The target is NudJ, a Nudix-family phosphatase from Pseudomonadota, and the binder is a 94-residue minibinder.

Target sequence: MIWTPHVTVAAVAEENGRFLLVEEVVDGRRCFNQPAGHWDPGETLLEAVTRETLEETGHFFRPEYLTGIYHWEYPAKNLTYLRFAFGGHLGTRDTSRALDAGIIGPVWLTPEEMAAREGEMRSVMVQRCMADYRAGQRYPLELLHMV

Starting binder sequence: MESEEEEFKRLRRKLSRIFFRHDVDVDLSKVSEMSPDELEELFREYAGKILTGEELERLMEVLGKYRGSSLLFFKKGVEFIEEAMNEKARQFQQ

Co-folded model of the target and the binder:
Amino acid sequence: MIWTPHVTVAAVAEENGRFLLVEEVVDGRRCFNQPAGHWDPGETLLEAVTRETLEETGHFFRPEYLTGIYHWEYPAKNLTYLRFAFGGHLGTRDTSRALDAGIIGPVWLTPEEMAAREGEMRSVMVQRCMADYRAGQRYPLELLHMV
Amino acid sequence: MESEEEEFKRLRRKLSRIFFRHDVDVDLSKVSEMSPDELEELFREYAGKILTGEELERLMEVLGKYRGSSLLFFKKGVEFIEEAMNEKARQFQQ
Repeated sequence: MIWTPHVTVAAVAEENGRFLLVEEVVDGRRCFNQPAGHWDPGETLLEAVTRETLEETGHFFRPEYLTGIYHWEYPAKNLTYLRFAFGGHLGTRDTSRALDAGIIGPVWLTPEEMAAREGEMRSVMVQRCMADYRAGQRYPLELLHMV
Repeated sequence: MESEEEEFKRLRRKLSRIFFRHDVDVDLSKVSEMSPDELEELFREYAGKILTGEELERLMEVLGKYRGSSLLFFKKGVEFIEEAMNEKARQFQQ
């Protein structure tokens, strides 16, 4: 069996000091994550993050830069993640669309609320992506080439 | 109207997203080529990682009614798992 990492995309979106997260249930526990998911065959990373945000929150997300690229090991499950986190802006919300199975819904939290609920964050990457975004970490999308 | 292959692709994507959300690493690329018996084994192994034992038993009972069509067998399995995940999510909306 060939080893492969999980290549994922995530949207870091802030409005009025609050961050868009997705409330979901994993292993019977409530969790919060950025809108995030797998990079699917046939799409660019930018298309993936727009699609994931729409599917998980109903928001159209326009990526404008990379906040960062994060290698994370999940030792308890022997899984490797490579997350491309994008900063950008949200468009209008399409509420006519059903959200993915298992999603409770979108939620807007301040950094203080996220810190108070640290044990409910889906992974350490949630806080890290938000913190790097707030520190002004930005890389141009031109780094991502379609060859 | 959605072709049988297009429906397998859509259902595979739905299931893949559920498994990914629960950190279950599974290869679903060949589900359209699987018999109902092969699909049953796949569901027992991987859905068993996210469903309770009671839910998995109910899933197997439901699937037993659809062994005449791999597509319908797979479709009913995916729909069962989706509803199970949505039931869990509804517990936190009150």

The target's site includes acidic residues (Glu24, Asp40, Glu52, Glu55, Glu56, Asp100), an aromatic and aliphatic patch (Trp72, Tyr74, Leu79, Tyr81) bordered by Lys77 and Arg122, and the stretch from Ala101 to Ile104. The binder faces it with helix 1, the following loop and helix 4.

All structures and outcomes here are computed, and none has been confirmed by experiment. Each candidate is compared with the template, the best design so far.

## Candidate 1

Q: What happens with asparagine in place of Arg17 and leucine in place of Arg21 in binder helix 1, plus tryptophan in place of Ala89 in helix 4?

A: The modelled interaction gets much weaker, and no reliable pose emerges. In the template, Arg17 forms salt bridges with target Glu52, Glu55 and Asp100, and Arg21 with Glu24, Glu56 and Asp100. Neutral replacements cannot do this, though tryptophan may also crowd target Gly102, where Ala89 rests.

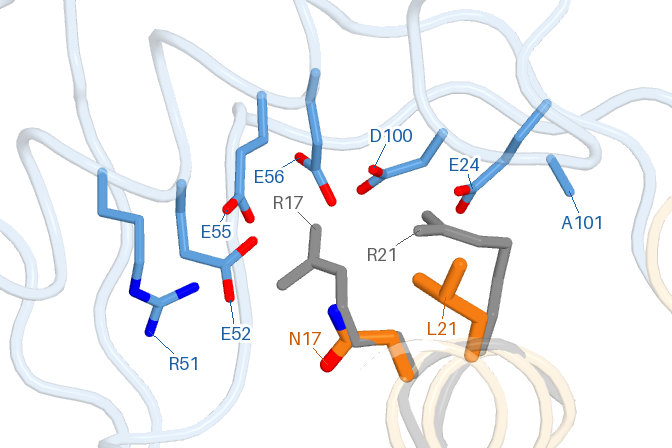
Leu21 and Asn17 overlaid on the template's pose near target Glu24, Glu52, Glu55 and Asp100, with old side chains gray, new ones orange and target residues blue. Each close-up shows one of several predicted models, with close polar atoms joined by dashes; a bond that most other predictions lack is treated as absent in the text.

## Candidate 2

Q: How does phenylalanine fare in place of Asp23, in the binder's loop?

A: It outperforms the template in silico and is carried forward. Aspartate lies against target Tyr74 and Lys77, with a hydrogen bond to Tyr81 and a salt bridge to Arg122. Phenylalanine gives up those bonds but packs against all of these residues and also reaches Trp72 and Leu79. A nonpolar ring probably suits this largely aromatic surface better than a charge.

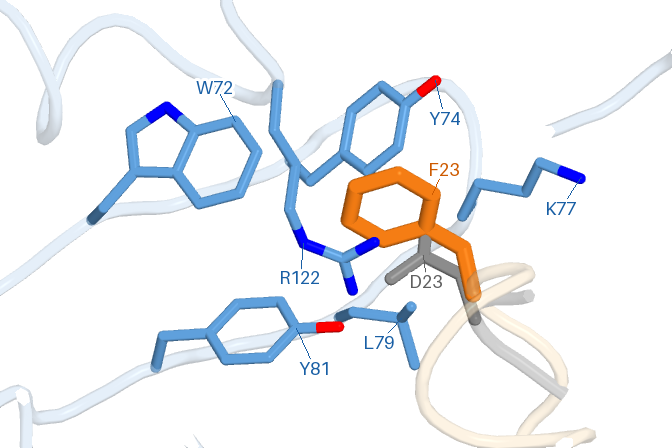
Phenylalanine in place of Asp23, with target Trp72, Tyr74, Leu79 and Tyr81.

## Candidate 3

Q: What does tyrosine do in place of Arg21?

A: This candidate underperforms badly in silico and has no dependable pose. Besides its salt bridges, Arg21 packs against target Ile103 and hydrogen-bonds to the backbone of Ala101. A rigid, neutral ring is probably a poor substitute for a flexible cation among these acids.

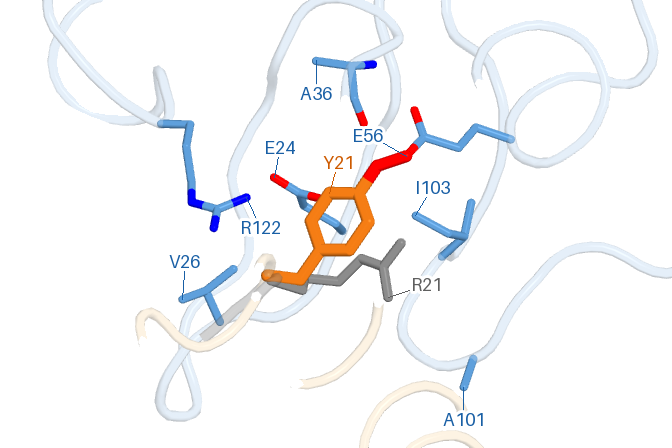
Tyrosine in place of Arg21, with target Glu24, Glu56 and Ile103.

## Candidate 4

Q: What about glycine in place of Arg13, earlier in helix 1?

A: The modelled interaction gets weaker. Arg13 pairs with target Asp40 and Glu55, despite the nearby positive charge of Arg51, whereas glycine makes no lasting contact. Binder Arg17 also loses its bridge to target Glu52. The missing charge pairs are a likely cause, and glycine may loosen the helix too.

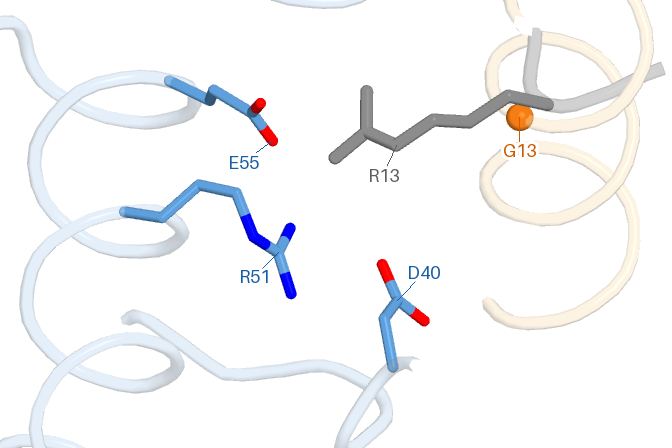
Glycine in place of Arg13, with target Asp40, Arg51 and Glu55.

## Candidate 5

Q: What follows from glutamate in place of Arg17, methionine in place of Phe23 and histidine in place of Ala89?

A: In silico the candidate falls far below the template, with no trustworthy pose. Glutamate would face the target acids that Arg17 pairs with, methionine removes the ring from the aromatic patch, and histidine adds bulk by target Gly102. Charge repulsion is plausible, but the effects cannot be separated.

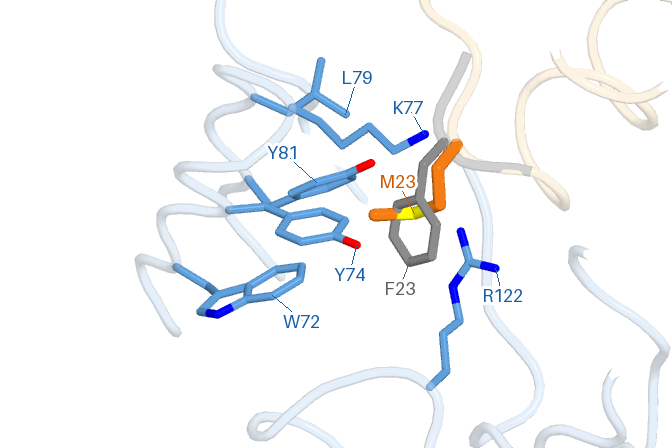
Methionine in place of Phe23, overlaid on the template's pose near target Trp72, Tyr74 and Tyr81.

## Candidate 6

Q: What is the effect of glutamine in place of Arg21?

A: It underperforms in silico. Glutamine still touches target Glu24 and keeps the main-chain hydrogen bond to Arg122, but arginine's salt bridges disappear. Binder Arg17 gains contact with target Ala101 while losing Glu52, and binder Arg13 loses Glu55. A neutral polar side chain apparently fits here without replacing what the charge supplies.

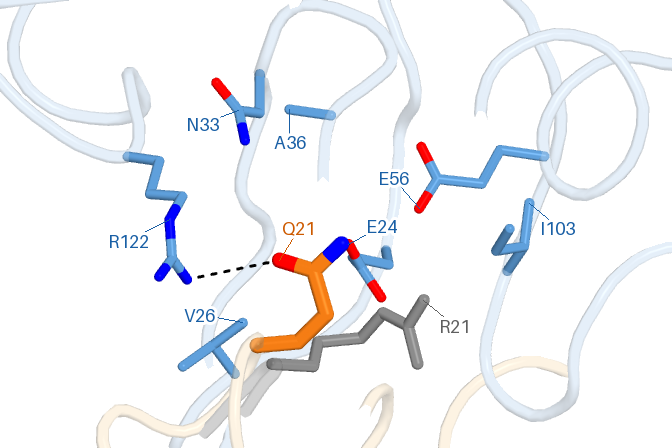
Glutamine in place of Arg21, with target Glu24, Glu56 and Arg122.

## Candidate 7

Q: What comes of tyrosine in place of Arg21, together with serine in place of Asn86 and leucine in place of Lys88 in helix 4?

A: A much weaker modelled interaction results, without a reliable pose. In the template, Asn86 hydrogen-bonds to the backbone of target Gly102, while Lys88 only grazes target Val25. Tyr21 alone has a similar outcome, so little can be learned about the other mutations.

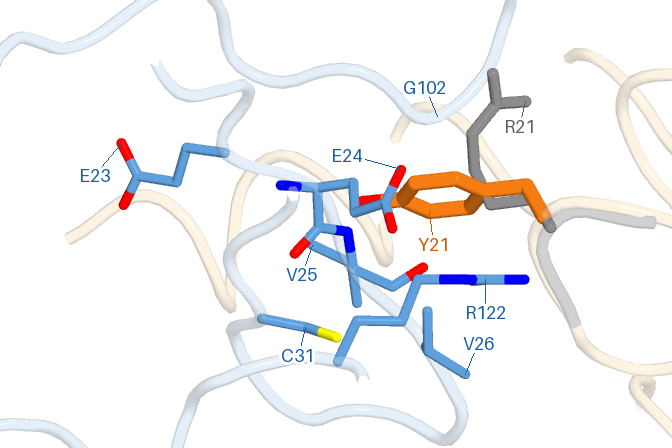
Tyrosine in place of Arg21, overlaid on the template's pose near target Glu24, Val26 and Arg122.

## Candidate 8

Q: How does serine do in place of Phe20, in helix 1?

A: The modelled interaction gets stronger, and this becomes the template. Phenylalanine packs against target Thr8, Gly37, His38 and Tyr81. Serine loses all that packing and retains only the main-chain hydrogen bond to Arg122. The contacts do not explain the gain, although the ring may be an awkward fit.

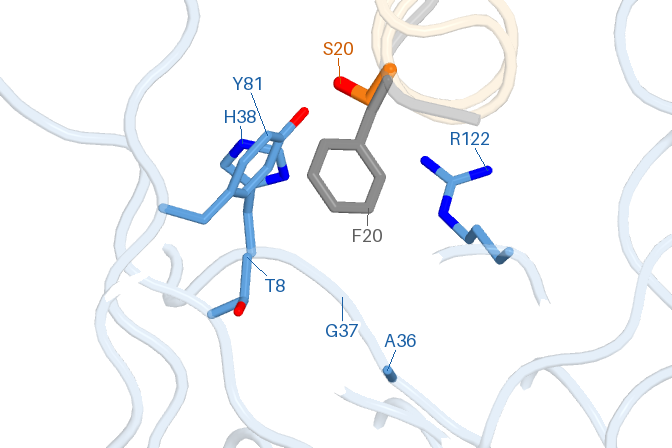
Serine in place of Phe20, with target Thr8, Gly37, His38 and Tyr81.

## Candidate 9

Q: What happens with valine in place of Arg21?

A: The candidate underperforms by a wide margin in silico, and its placement is uncertain. Short and nonpolar, valine cannot make arginine's bridges to target Glu24, Glu56 and Asp100, which probably leaves those acids without a partner.

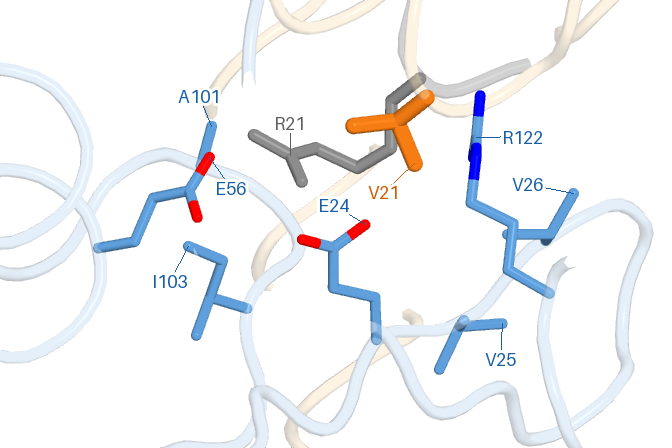
Valine in place of Arg21, with target Glu24, Glu56 and Ile103.

## Candidate 10

Q: And glutamate in place of Arg21?

A: The modelled interaction gets far weaker, with no credible pose. Reversing the charge would put an acid among the target acids that arginine bridges, likely turning attraction into repulsion.

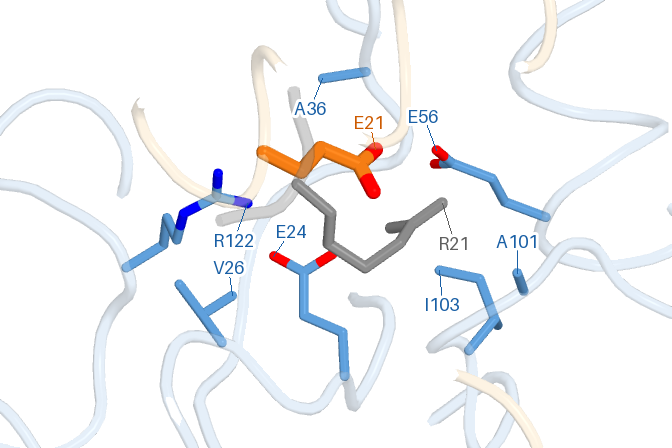
Glutamate in place of Arg21, with target Glu24, Glu56 and Arg122.

## Candidate 11

Q: What results from histidine in place of Arg21, methionine in place of the loop's Asp25 and isoleucine in place of Glu82 in helix 4?

A: Together they underperform in silico. Histidine hydrogen-bonds to target Glu24 but forms no salt bridges. Methionine keeps aspartate's contact with target Leu79 and adds His6 and His38, while isoleucine rests on target Ala101 as glutamate does. The extra packing seemingly fails to offset the lost charge, though no mutation is isolated.

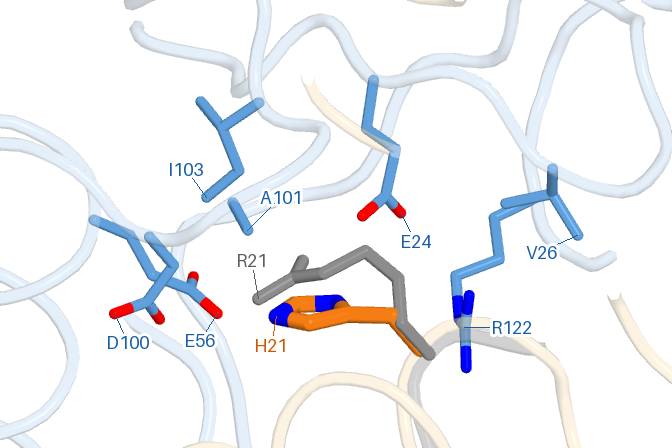
Histidine in place of Arg21, with target Glu24, Glu56 and Asp100.

## Candidate 12

Q: With Ser20 present, what does aspartate do in place of Phe23?

A: The reversion makes the modelled interaction weaker. Aspartate recovers its bonds to target Tyr81 and Arg122 but loses the ring's packing against Trp72 and Leu79. Binder Ser20 also loses its main-chain bond to target Arg122. Again, broad nonpolar contact appears to be worth more here than polar bonds.

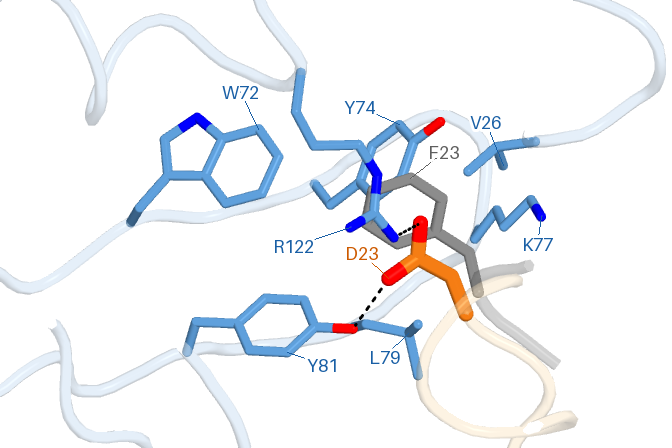
Aspartate in place of Phe23, with target Trp72, Leu79, Tyr81 and Arg122.

## Candidate 13

Q: How does tyrosine in place of Arg21 fare now that its neighbour is Ser20?

A: It again underperforms heavily in silico and yields no dependable pose. A smaller neighbour does not help, which suggests that the trouble lies in losing arginine's salt bridges more than in crowding by binder Phe20.

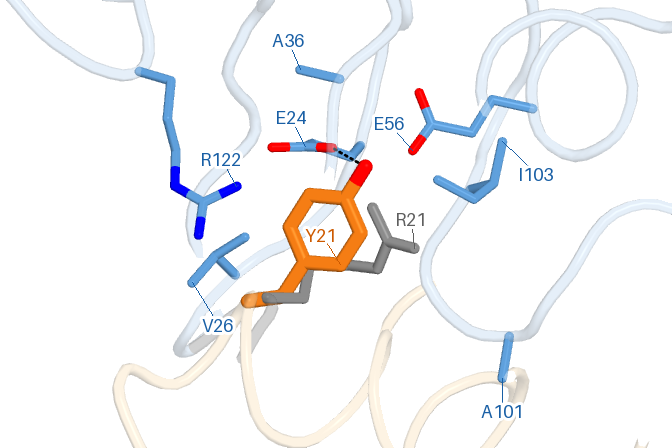
Tyrosine in place of Arg21, with target Glu24, Val26 and Glu56.

## Candidate 14

Q: What does glutamate do in place of Arg13?

A: The modelled interaction gets much weaker. The bridges to target Asp40 and Glu55 vanish, glutamate finds no stable partner, and binder Arg17 loses target Asp100. Although target Arg51 is close, the acids seem to dominate: removing the positive charge is costly, and reversing it appears costlier.

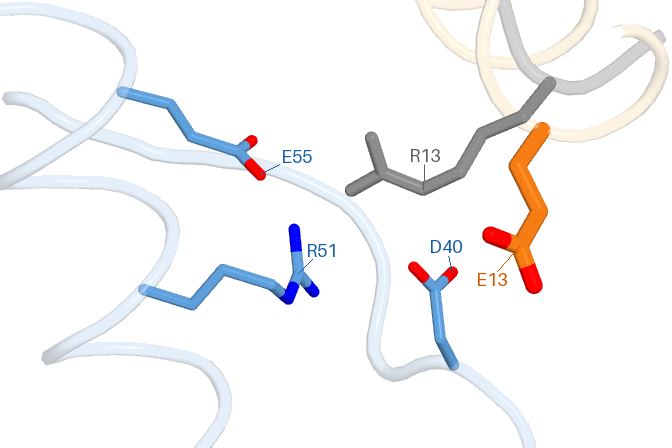
Glutamate in place of Arg13, with target Asp40, Arg51 and Glu55.

## Candidate 15

Q: What about leucine in place of Ala89, in helix 4?

A: In silico it underperforms by a large margin. Alanine sits against target Gly102, whereas leucine contacts target Val25 and Ile104. Binder Ile18 and Met85 lose touch with target Ala101, and binder Asn86 loses its hydrogen bond to Gly102. The larger side chain probably props helix 4 away from this target loop.

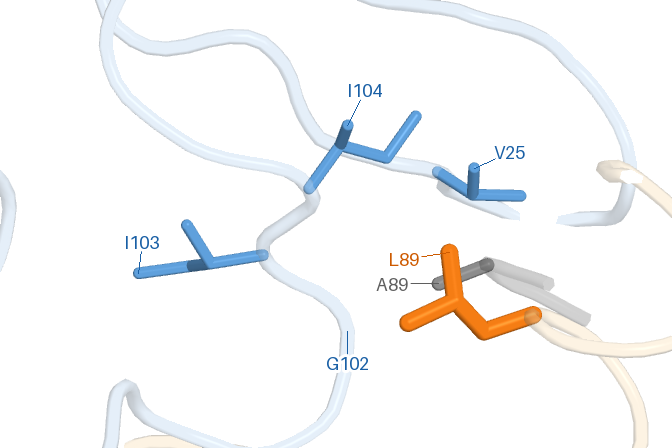
Leucine in place of Ala89, with target Val25, Gly102 and Ile104.

## Candidate 16

Q: What is the effect of arginine in place of Phe23?

A: The modelled interaction weakens sharply. Arginine keeps much of the ring's packing and hydrogen-bonds to the backbone of target Arg122, but it loses Tyr81 and brings its charge close to Arg122's own. Repulsion and a poorer match to the aromatic patch are likely reasons.

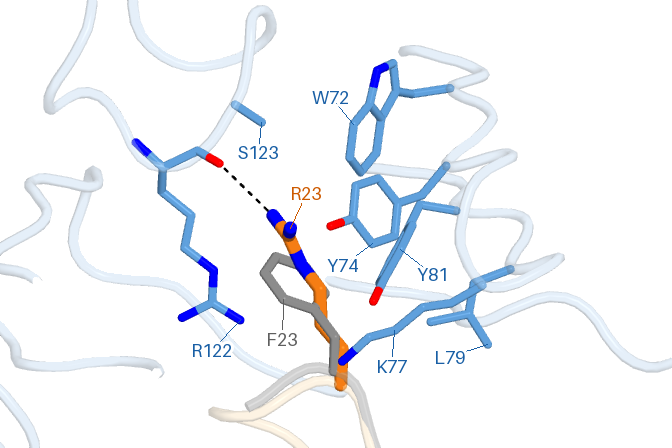
Arginine in place of Phe23, with target Trp72, Tyr74, Tyr81 and Arg122.

## Candidate 17

Q: What happens when arginine in place of Phe23 comes with glycine in place of Asn86 and aspartate in place of Gln93?

A: The candidate greatly underperforms in silico, and no reliable pose is found. Glycine removes the side chain that bonds to target Gly102, and aspartate would put a charge where Gln93 meets target Ile104. Arg23 alone causes a large drop, so the helix 4 mutations' share is unclear.

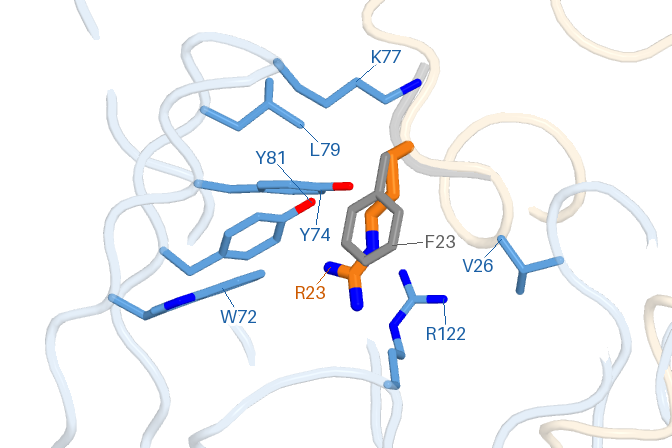
Arginine in place of Phe23, overlaid on the template's pose near target Tyr74, Tyr81 and Arg122.

## Candidate 18

Q: What comes of lysine in place of Arg17, valine in place of Ile18 and glutamine in place of His22, all in helix 1?

A: The modelled interaction gets stronger, and all three mutations are kept. Lysine preserves the bridges to target Glu52, Glu55 and Asp100 and adds packing against Asp100. Valine only brushes target Ala101, where isoleucine packs. Glutamine trades histidine's contact with target Val26 for hydrogen bonds to the backbone of Val25 and Asp27. These bonds may help, but no single mutation can be credited.

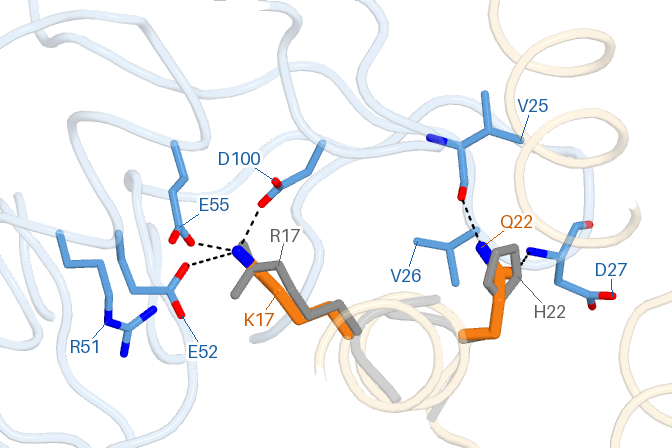
Lysine in place of Arg17 and glutamine in place of His22, with target Val25, Asp27, Glu52, Glu55 and Asp100.

## What the predictions favor

Candidate 18 is the best design overall. It carries Lys17, Val18, Ser20, Gln22 and Phe23, has a confidently predicted interface, and far outperforms the starting binder in silico.

Final binder sequence: MESEEEEFKRLRRKLSKVFSRQFVDVDLSKVSEMSPDELEELFREYAGKILTGEELERLMEVLGKYRGSSLLFFKKGVEFIEEAMNEKARQFQQ

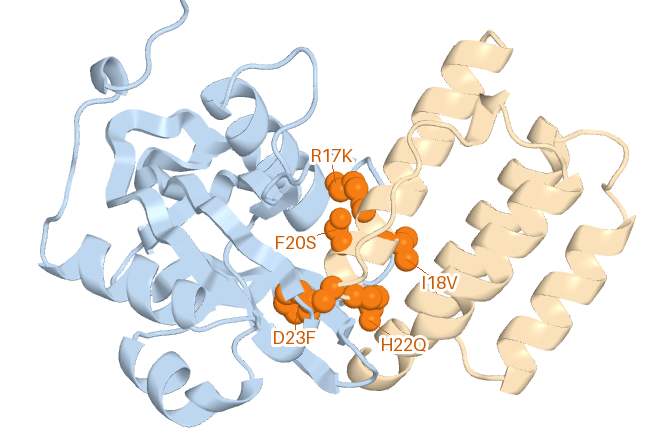
The whole final complex, with the target pale blue, the binder pale orange and side chains that differ from the start as orange spheres.

The predictions favor positive charges along binder helix 1, facing the target's acids: arginine at 13, lysine or arginine at 17, and especially arginine at 21, where every replacement tried underperforms. At binder position 23 they favor phenylalanine against target Trp72, Tyr74, Leu79 and Tyr81. Serine is preferred to phenylalanine at 20, and glutamine at 22 offers hydrogen bonds to the target's backbone, though it is untested alone.

In helix 4, small Ala89 appears to let the binder lie close to target Ala101 through Ile104, with binder Asn86, Phe92 and Gln93 adding contacts. The predictions argue against acidic or neutral residues at 13 and 21, probably also at 17, against either charge at 23, and against bulk at 89.